A nanobody against acyl carrier protein

A helical glutamate stands at the center of the site, within reach of both CDR1 and CDR2 of the starting nanobody. It belongs to an acyl carrier protein from Enterobacterales, and its surroundings mix acidic side chains with small hydrophobic ones. Every structure and binding effect described here is inferred by computation, not observed.

Target sequence: MKTPQLADIIALLAETGDQDDSLQAELTVEDADKSLEELGFDSLALFNFAIMVEKEFGVHLSFDDLMNYRTISSLSDAIQHLFINRSEG

Starting nanobody: EVQLVESGGGLVQAGGSLRLSCAASGSISDSVIMRWYRQAPGKQRELVASITSFGSIRYVDSVKGRFTISRDNAENTLYLQMNSLKPEDTAVYYCWDKRVYESPGAYWGQGTQVTVSS

Computed backbone of the complex, before any changes:
């Protein structure tokens, strides 16, 4: 399994919502340094995102992780770091 | 620029089947998510099915078990197999393609009409 890339993280963030006219539906790499709050992600969306990350990449994001990593880029870096260091298998 | 063209719609009796296609004018290898949406007269557009580039699939509850989304990257085409069609499935169906390395971040098809008669 390959390390999740920024594009994969953006895809999972976009999958938190069904709406075609949301900020999440229009995310690109140009949004990577904007805050998740500015991009319209609430706690429920981020919780659902964390579930999808664990399902797809085997990475557990804690509540503290979601509180600490407030941009797409920082969240992506954290997920990549956790992925590389996962192995408790 | 990518153009999306839906086809395969039409008039069908309840209980019947249709297969929708969405042909892209260019490669879909950069498409991180592709979706089918639908819009019935007087209603808001709603998600039907979604598929990611890494194979994750989801459906709205009303179509689970009846509809199947798939993509063929070699043919640059997205599909929706619709079985056990009901009159409430009557709508214009739209293809949607999400990109992340360019702007705009999403492209729409023009839509194809599906009409299910009782």
């Amino acid at each position: 399994m390959k390390t999740p890339q920024l594009a994969d993280i953006i895809a999972l963030l976009a999958e938190t919502g069904d709406q075609d006219d949301s900020l999440q539906a229009e995310l690109t790499v140009e949004d990577a340094d904007k805050s998740l709050e500015e991009l319209g992600f609430d706690s429920l969306a981020l919780f659902n995102f964390a579930i999808m990350v664990e399902k797809e990449f085997g990475v557990h994001l804690s509540f503290d992780d979601l509180m600490n990593y407030r941009t797409i880029s920082s969240l992506s870096d954290a997920i990549q770091h956790l992925f590389i260091n996962r192995s408790e298998g | 620029e990518v153009q999306l063209v839906e086809s395969g719609g039409g008039l069908v009796q309840a209980g019947g089947s249709l297969r929708l296609s969405c042909a892209a004018s260019g490669s879909i290898s950069d498409s991180v998510i592709m979706r089918w949406y639908r819009q019935a007269p007087g209603k808001q557009r709603e998600l039907v099915a979604s598929i990611t580039s890494f194979g994750s699939i989801r459906y709205v509850d009303s179509v689970k078990g009846r509809f199947t989304i798939s993509r063929d990257n070699a043919e640059n085409t997205l599909y929706l197999q619709m079985n056990s069609l009901k009159p409430e499935d009557t709508a214009v169906y739209y293809c949607w393609d999400k990109r992340v390395y360019e702007s705009p971040g999403a492209y729409w098809g023009q839509g194809t009409q599906v009409t299910v008669s009782s």

Numbering runs sequentially along each chain, not by an antibody scheme. The glutamate is target E15, which initially forms salt bridges with binder R35 and R58. Binder CDR3 lies against target A7, I10 and the stretch from A25 to V29. Mutations are always in the binder, and the residues they contact are the target's. Each variant is built on the current lead, at first the starting nanobody, and is set aside unless it takes that place.

1. R58D in CDR2 is paired with S103P in CDR3. R58 forms salt bridges with E15 and D18 and hydrogen bonds to the backbone of E15 and G17; S103 has no stable contact. The variant is predicted to bind far less tightly than the current lead, and no reliable pose emerges. Aspartate would face acidic neighbors with a charge like their own, though proline may also distort CDR3.

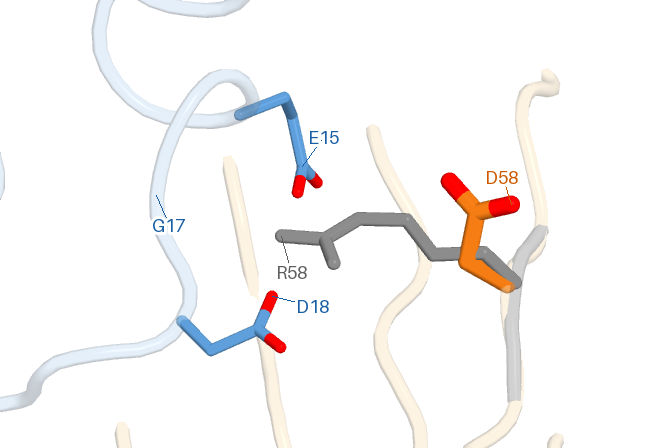
R58D laid onto the earlier pose near E15, G17 and D18, with the old side chain gray, the new one orange and target residues blue. Only one of the repeated predictions is pictured each time, with dashes for its possible hydrogen bonds; the description keeps to bonds found in a majority of the models.

2. V32F changes a CDR1 residue resting against A11, and S103N changes the CDR3 serine. With both introduced, predicted affinity falls sharply. The binder cannot be placed with confidence; a phenyl ring may be too bulky where valine meets the helix.

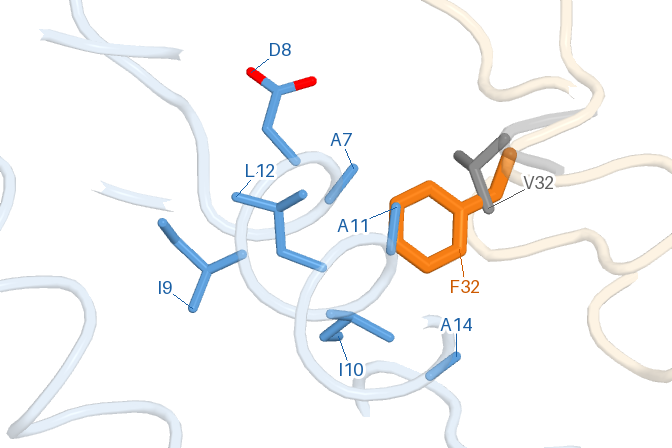
V32F laid onto the earlier pose beside target A7, D8 and A11.

3. V100A and Y101I alter adjacent CDR3 residues. V100 lies against A7 and I10 and shares a main-chain hydrogen bond with V29, while Y101 covers A7 and V29. When both are introduced, modelled binding is greatly weakened. No dependable pose results, perhaps because the smaller side chains leave this hydrophobic patch poorly filled.

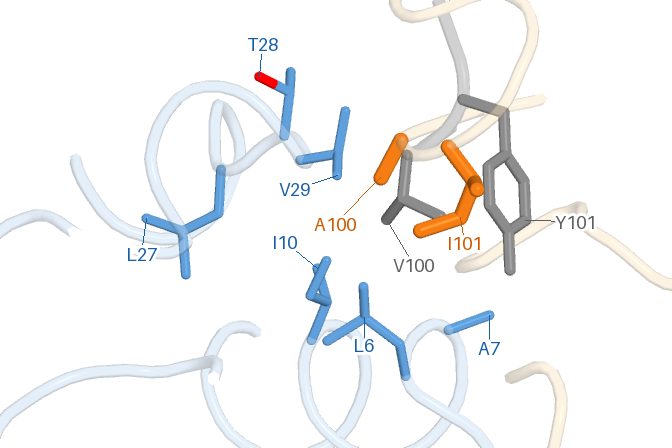
V100A and Y101I with target A7, I10 and V29.

4. R58Y replaces the arginine bridging to E15 and D18, and Y101W enlarges the ring over A7 and V29. Applied together, they yield a much looser binder in the prediction, with no settled pose. Tyrosine, like the earlier aspartate, cannot keep the salt bridges, but tryptophan may share the blame.

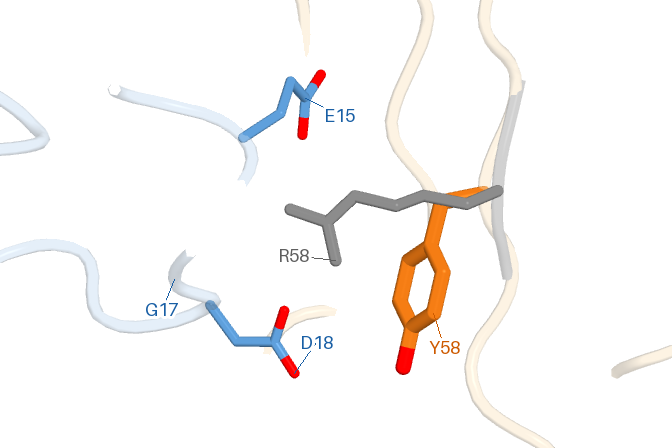
R58Y laid onto the earlier pose near target E15, G17 and D18.

5. R35L replaces a CDR1 arginine that pairs with E15 and hydrogen bonds to the backbone of A14 and G17. Y101F removes the hydroxyl from the ring over A7 and V29. Against the current lead, the pair is predicted to make a far poorer binder. The pose is unresolved. Leucine offers the E15 carboxylate no polar partner, a plausible cost that cannot be separated from that of Y101F.

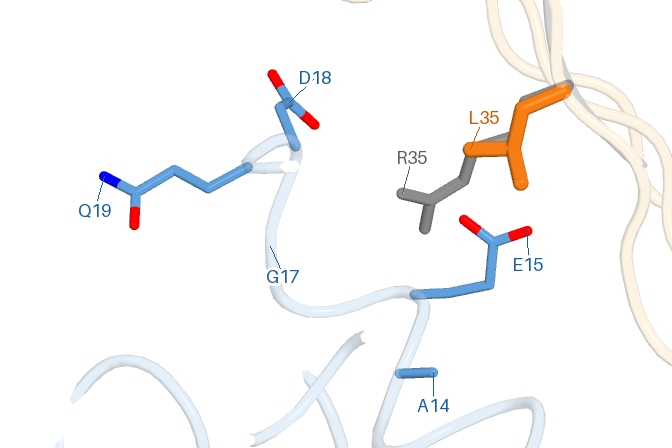
R35L laid onto the earlier pose near target A14, E15 and G17.

6. R35S shortens the same E15-binding arginine, and S56G removes a CDR2 hydroxyl that hydrogen bonds to E56. The variant is predicted to bind more tightly and becomes the current lead. S35 hydrogen bonds to E15, G56 only grazes E56, and the pose shifts. Binder R58 gains a salt bridge with E56, W96 meets E15, and Y37 trades D18 and D20 for Q19, while L47 leaves D18. Smaller side chains may let the nanobody reseat, with serine, unlike leucine, still polar enough for E15. Neither mutation can be credited alone.

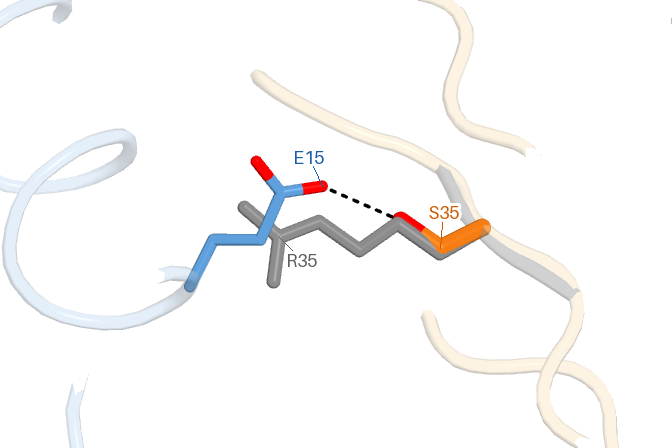
R35S beside target E15, with the earlier binder laid onto the variant's pose.

7. I33F changes a CDR1 residue lying against A11 and E15. W96F changes a CDR3 residue that contacts E15 and Q19 and hydrogen bonds to the latter. With these introduced, computed affinity drops steeply, and no credible pose is found. Phenylalanine lacks the indole's hydrogen-bond donor at position 96 and may crowd the helix at position 33.

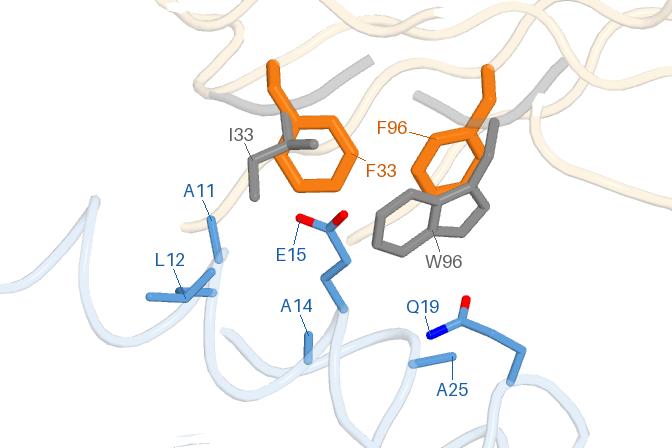
I33F and W96F with target A11, E15 and Q19.

8. V100M lengthens the valine now nestled among A7, I10, A11 and T28, and S103Q lengthens a serine that brushes T28. When both enter the current lead, predicted binding is severely weakened, leaving the pose uncertain. Since variants with shorter and longer residues both suffer, position 100 may need valine's compact, branched shape.

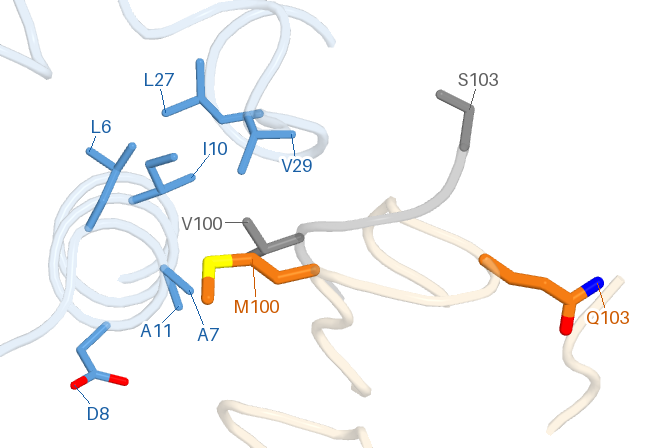
V100M, from the variant with S103Q, laid onto the earlier pose near target A7, I10 and V29.

9. E102L and A106V lie at the CDR3 fringe, where E102 grazes T28 and A106 grazes A25 and E26. Together they yield a far looser predicted binder, without a reliable pose. Such light contacts do not explain the loss; the shape of the loop may be involved.

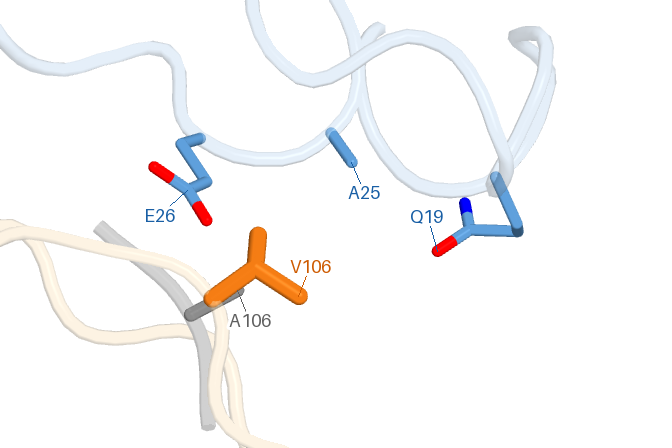
A106V laid onto the earlier pose near target Q19, A25 and E26.

10. S50R and F54Y both lie in CDR2. S50 hydrogen bonds to E15, and F54 rests against D8, E56 and F57. Against the current lead, the pair is predicted to make a better binder, and both are carried forward. R50 forms salt bridges with E15 and E56, while Y54 keeps D8 and F57 and hydrogen bonds to E56. Both additions suit carboxylates, which probably explains their joint gain. Binder V32 also reaches A7, and Y37 hydrogen bonds to Q19. In exchange, S35 and R58 lose their polar links to E15, W96 loses its hydrogen bond to Q19, and R58 approaches the positively charged K55.

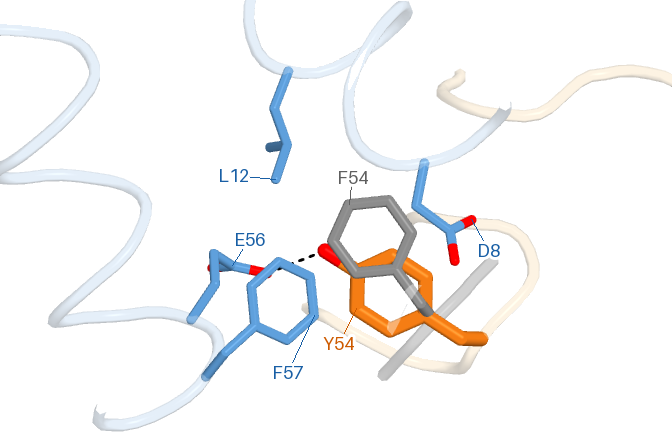
F54Y with target D8, L12, E56 and F57.

11. W96E replaces the indole lying on A14, E15 and Q19, and V100Y replaces the valine against A7, I10 and V29. The modelled complex is much weaker than that of the current lead and has no trustworthy pose. Glutamate would bring negative charge beside E15, and tyrosine probably overfills the valine's niche.

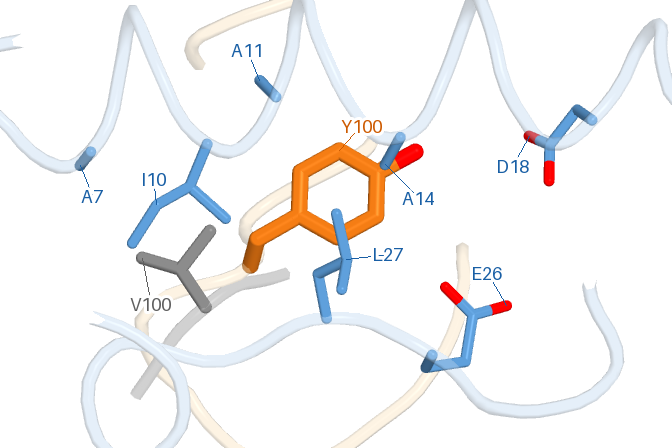
V100Y with target A7, I10, A11 and L27.

12. I33T makes a contact with A11, L12 and E15 smaller and more polar. R50K changes the residue bridging E15 and E56. With both introduced, expected affinity falls a long way, and the binder finds no definite placement. Lysine keeps the charge but may not span the carboxylates as a guanidinium can; threonine may also weaken packing on the helix.

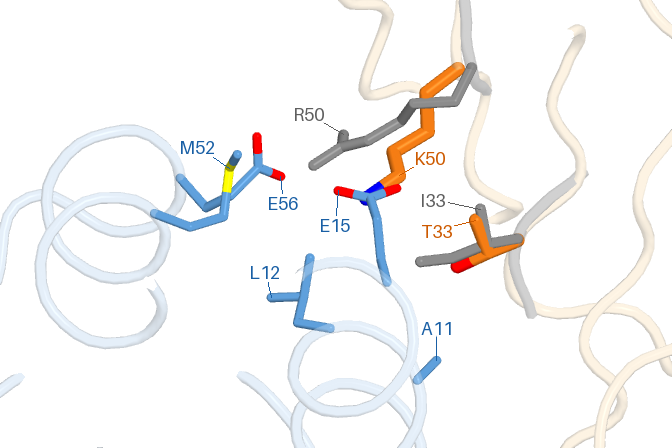
R50K and I33T laid onto the earlier pose near target A11, L12, E15 and E56.

13. Y54F removes the hydroxyl bonded to E56, and R58F replaces an arginine now lying against M52 near K55. When these are introduced, computed binding is greatly weakened. F54 touches D8, E56 and F57 without the hydrogen bond, and F58 rests on K55. Binder S35 and Y37 gain hydrogen bonds to E15, but V32 loses A7, I33 loses E15 and W96 loses A14. Any relief of repulsion at K55 is apparently outweighed.

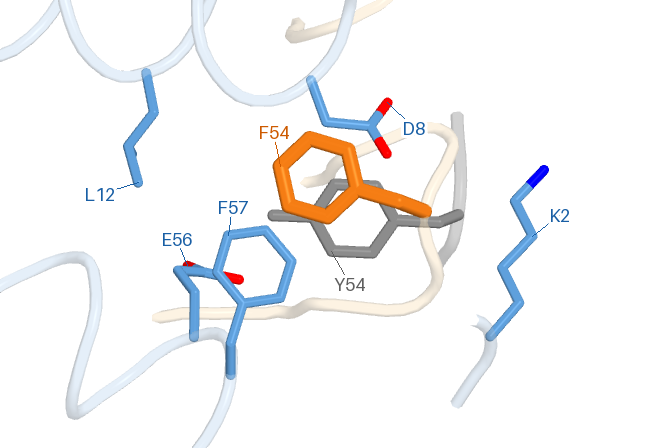
Y54F with target D8, L12, E56 and F57.

14. K98Y changes a CDR3 lysine that lies along A11 and A14 and hydrogen bonds to the backbone of A25 and L27. E102S shortens the glutamate grazing T28. The pair yields a much looser binder in the model. Y98 keeps the packing and the L27 bond but loses A25, and S102 has no lasting contact. The pose shifts, parting binder I33 from E15 and Y37 from Q19. Lysine's flexible, charged tip probably fits these backbone carbonyls better.

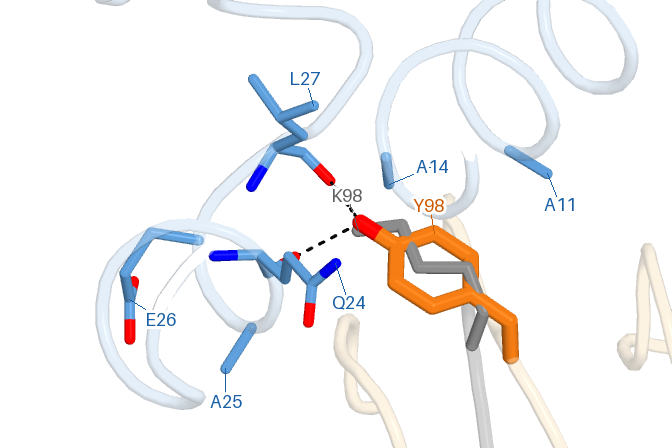
K98Y with target A11, A14, A25 and L27.

15. G56N in CDR2 and G105Y in CDR3 add side chains where glycines skim E56 and the A25 to T28 stretch, respectively. Against the current lead, they are predicted to make a far poorer binder. N56 meets E56 and Y105 meets E26 and T28, while binder V32 loses A7. The contacts hardly explain so large a loss; the glycines may permit backbone shapes that the loops need.

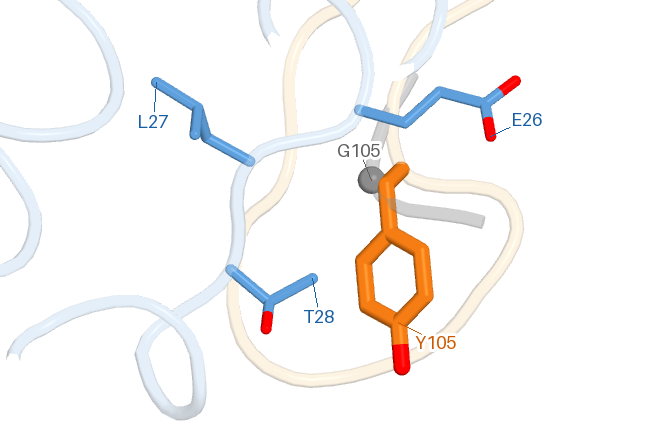
G105Y with target E26, L27 and T28.

16. Y54R replaces the ring that touches D8 and F57 and bonds to E56, while Y101M replaces the ring over A7 and V29. The variant is predicted to bind far less tightly, and its pose is undetermined. Arginine might suit the nearby acids, but flexible chains probably reproduce neither ring's packing.

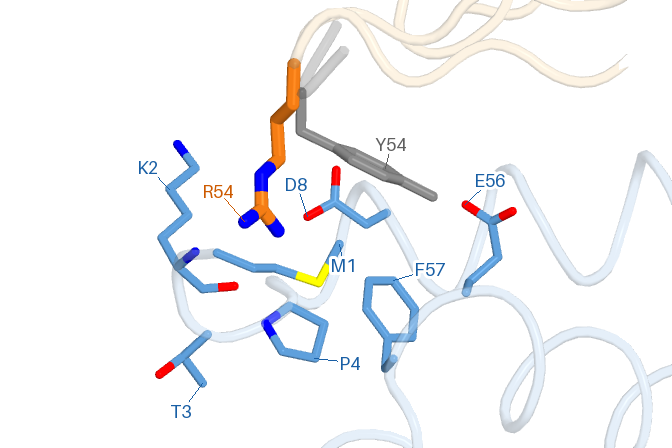
Y54R laid onto the earlier pose near target D8, E56 and F57.

17. R50N changes the arginine between E15 and E56, and Y101I again changes the tyrosine over A7 and V29. With both introduced, predicted affinity drops heavily, and no firm pose emerges. Asparagine lacks arginine's reach and charge, although Y101I also appears in an earlier weak variant and could account for the loss.

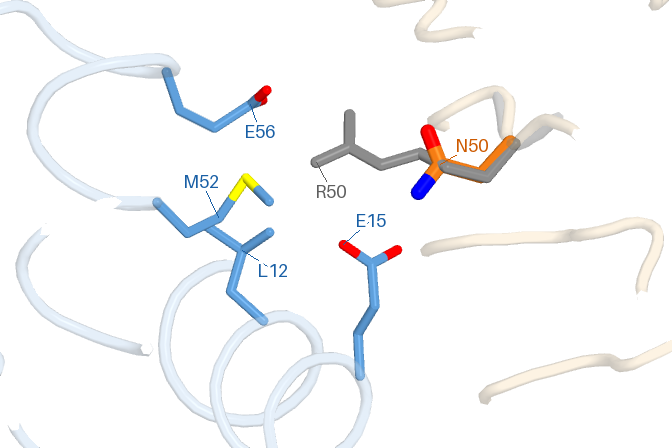
R50N laid onto the earlier pose near target E15, M52 and E56.

18. T52V changes a CDR2 residue now without stable contact, and Y54F again removes the hydroxyl bonded to E56. When both are introduced, modelled binding is weakened, though less drastically than with Y54F and R58F. V52 grazes E56, and F54 touches D8, L12, E56 and F57. The hydrogen bond disappears, and again binder V32 loses A7 and W96 loses A14. The repetition suggests, without proving, that the hydroxyl helps seat the binder.

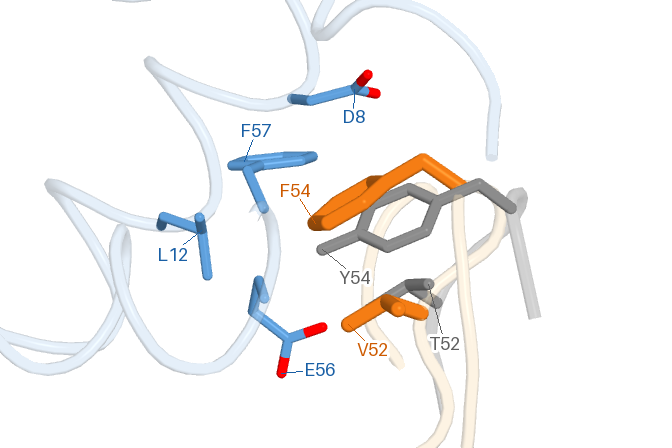
Y54F and T52V with target D8, L12, E56 and F57.

19. Y101R changes the ring over A7 and V29, and P104L changes a CDR3 proline resting on E26. Applied to the current lead, they yield a far looser predicted binder with no convincing pose. Arginine is probably a poor match for the hydrophobic patch, and losing proline may slacken the loop.

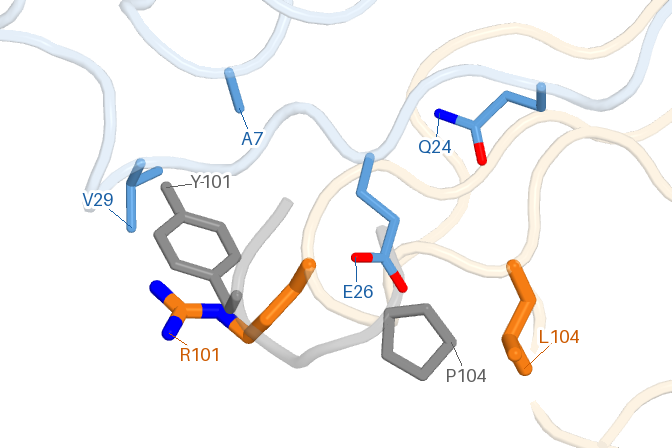
Y101R and P104L with target A7, E26 and V29.

The best design overall is variant 10, carrying R35S, S50R, F54Y and S56G. It is predicted to bind far better than the starting nanobody, and its interface is modelled with confidence.

Final sequence: EVQLVESGGGLVQAGGSLRLSCAASGSISDSVIMSWYRQAPGKQRELVARITSYGGIRYVDSVKGRFTISRDNAENTLYLQMNSLKPEDTAVYYCWDKRVYESPGAYWGQGTQVTVSS

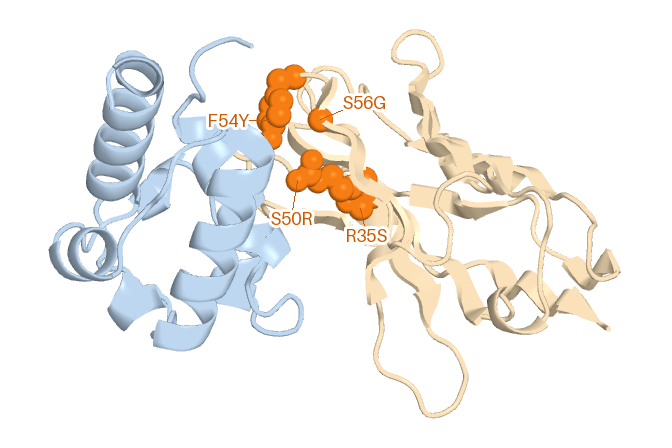
The whole final complex, with the target pale blue, the binder pale orange and side chains that differ from the start as orange spheres.

Because mutations come in pairs, each positional preference is an inference. At the acidic center, the predictions favor binder R50 bridging target E15 and E56, and Y54 offering a ring to D8 and F57 and a hydroxyl to E56. They favor small residues at binder positions 35 and 56, and retention of R58 despite its proximity to target K55.

Along the target helix, they favor aliphatic V32 and I33, with W96 over A14, E15 and Q19. Binder K98 ties down the backbone of A25 and L27, while compact V100 and aromatic Y101 cover the patch formed by A7, I10 and V29. Framework Y37 and W108 meet target Q19, and R45 pairs with D20, though none of these is varied. The predictions discourage acidic side chains facing E15, resizing V100, replacing Y101, and adding bulk at the CDR3 fringe, even where it brings new contacts.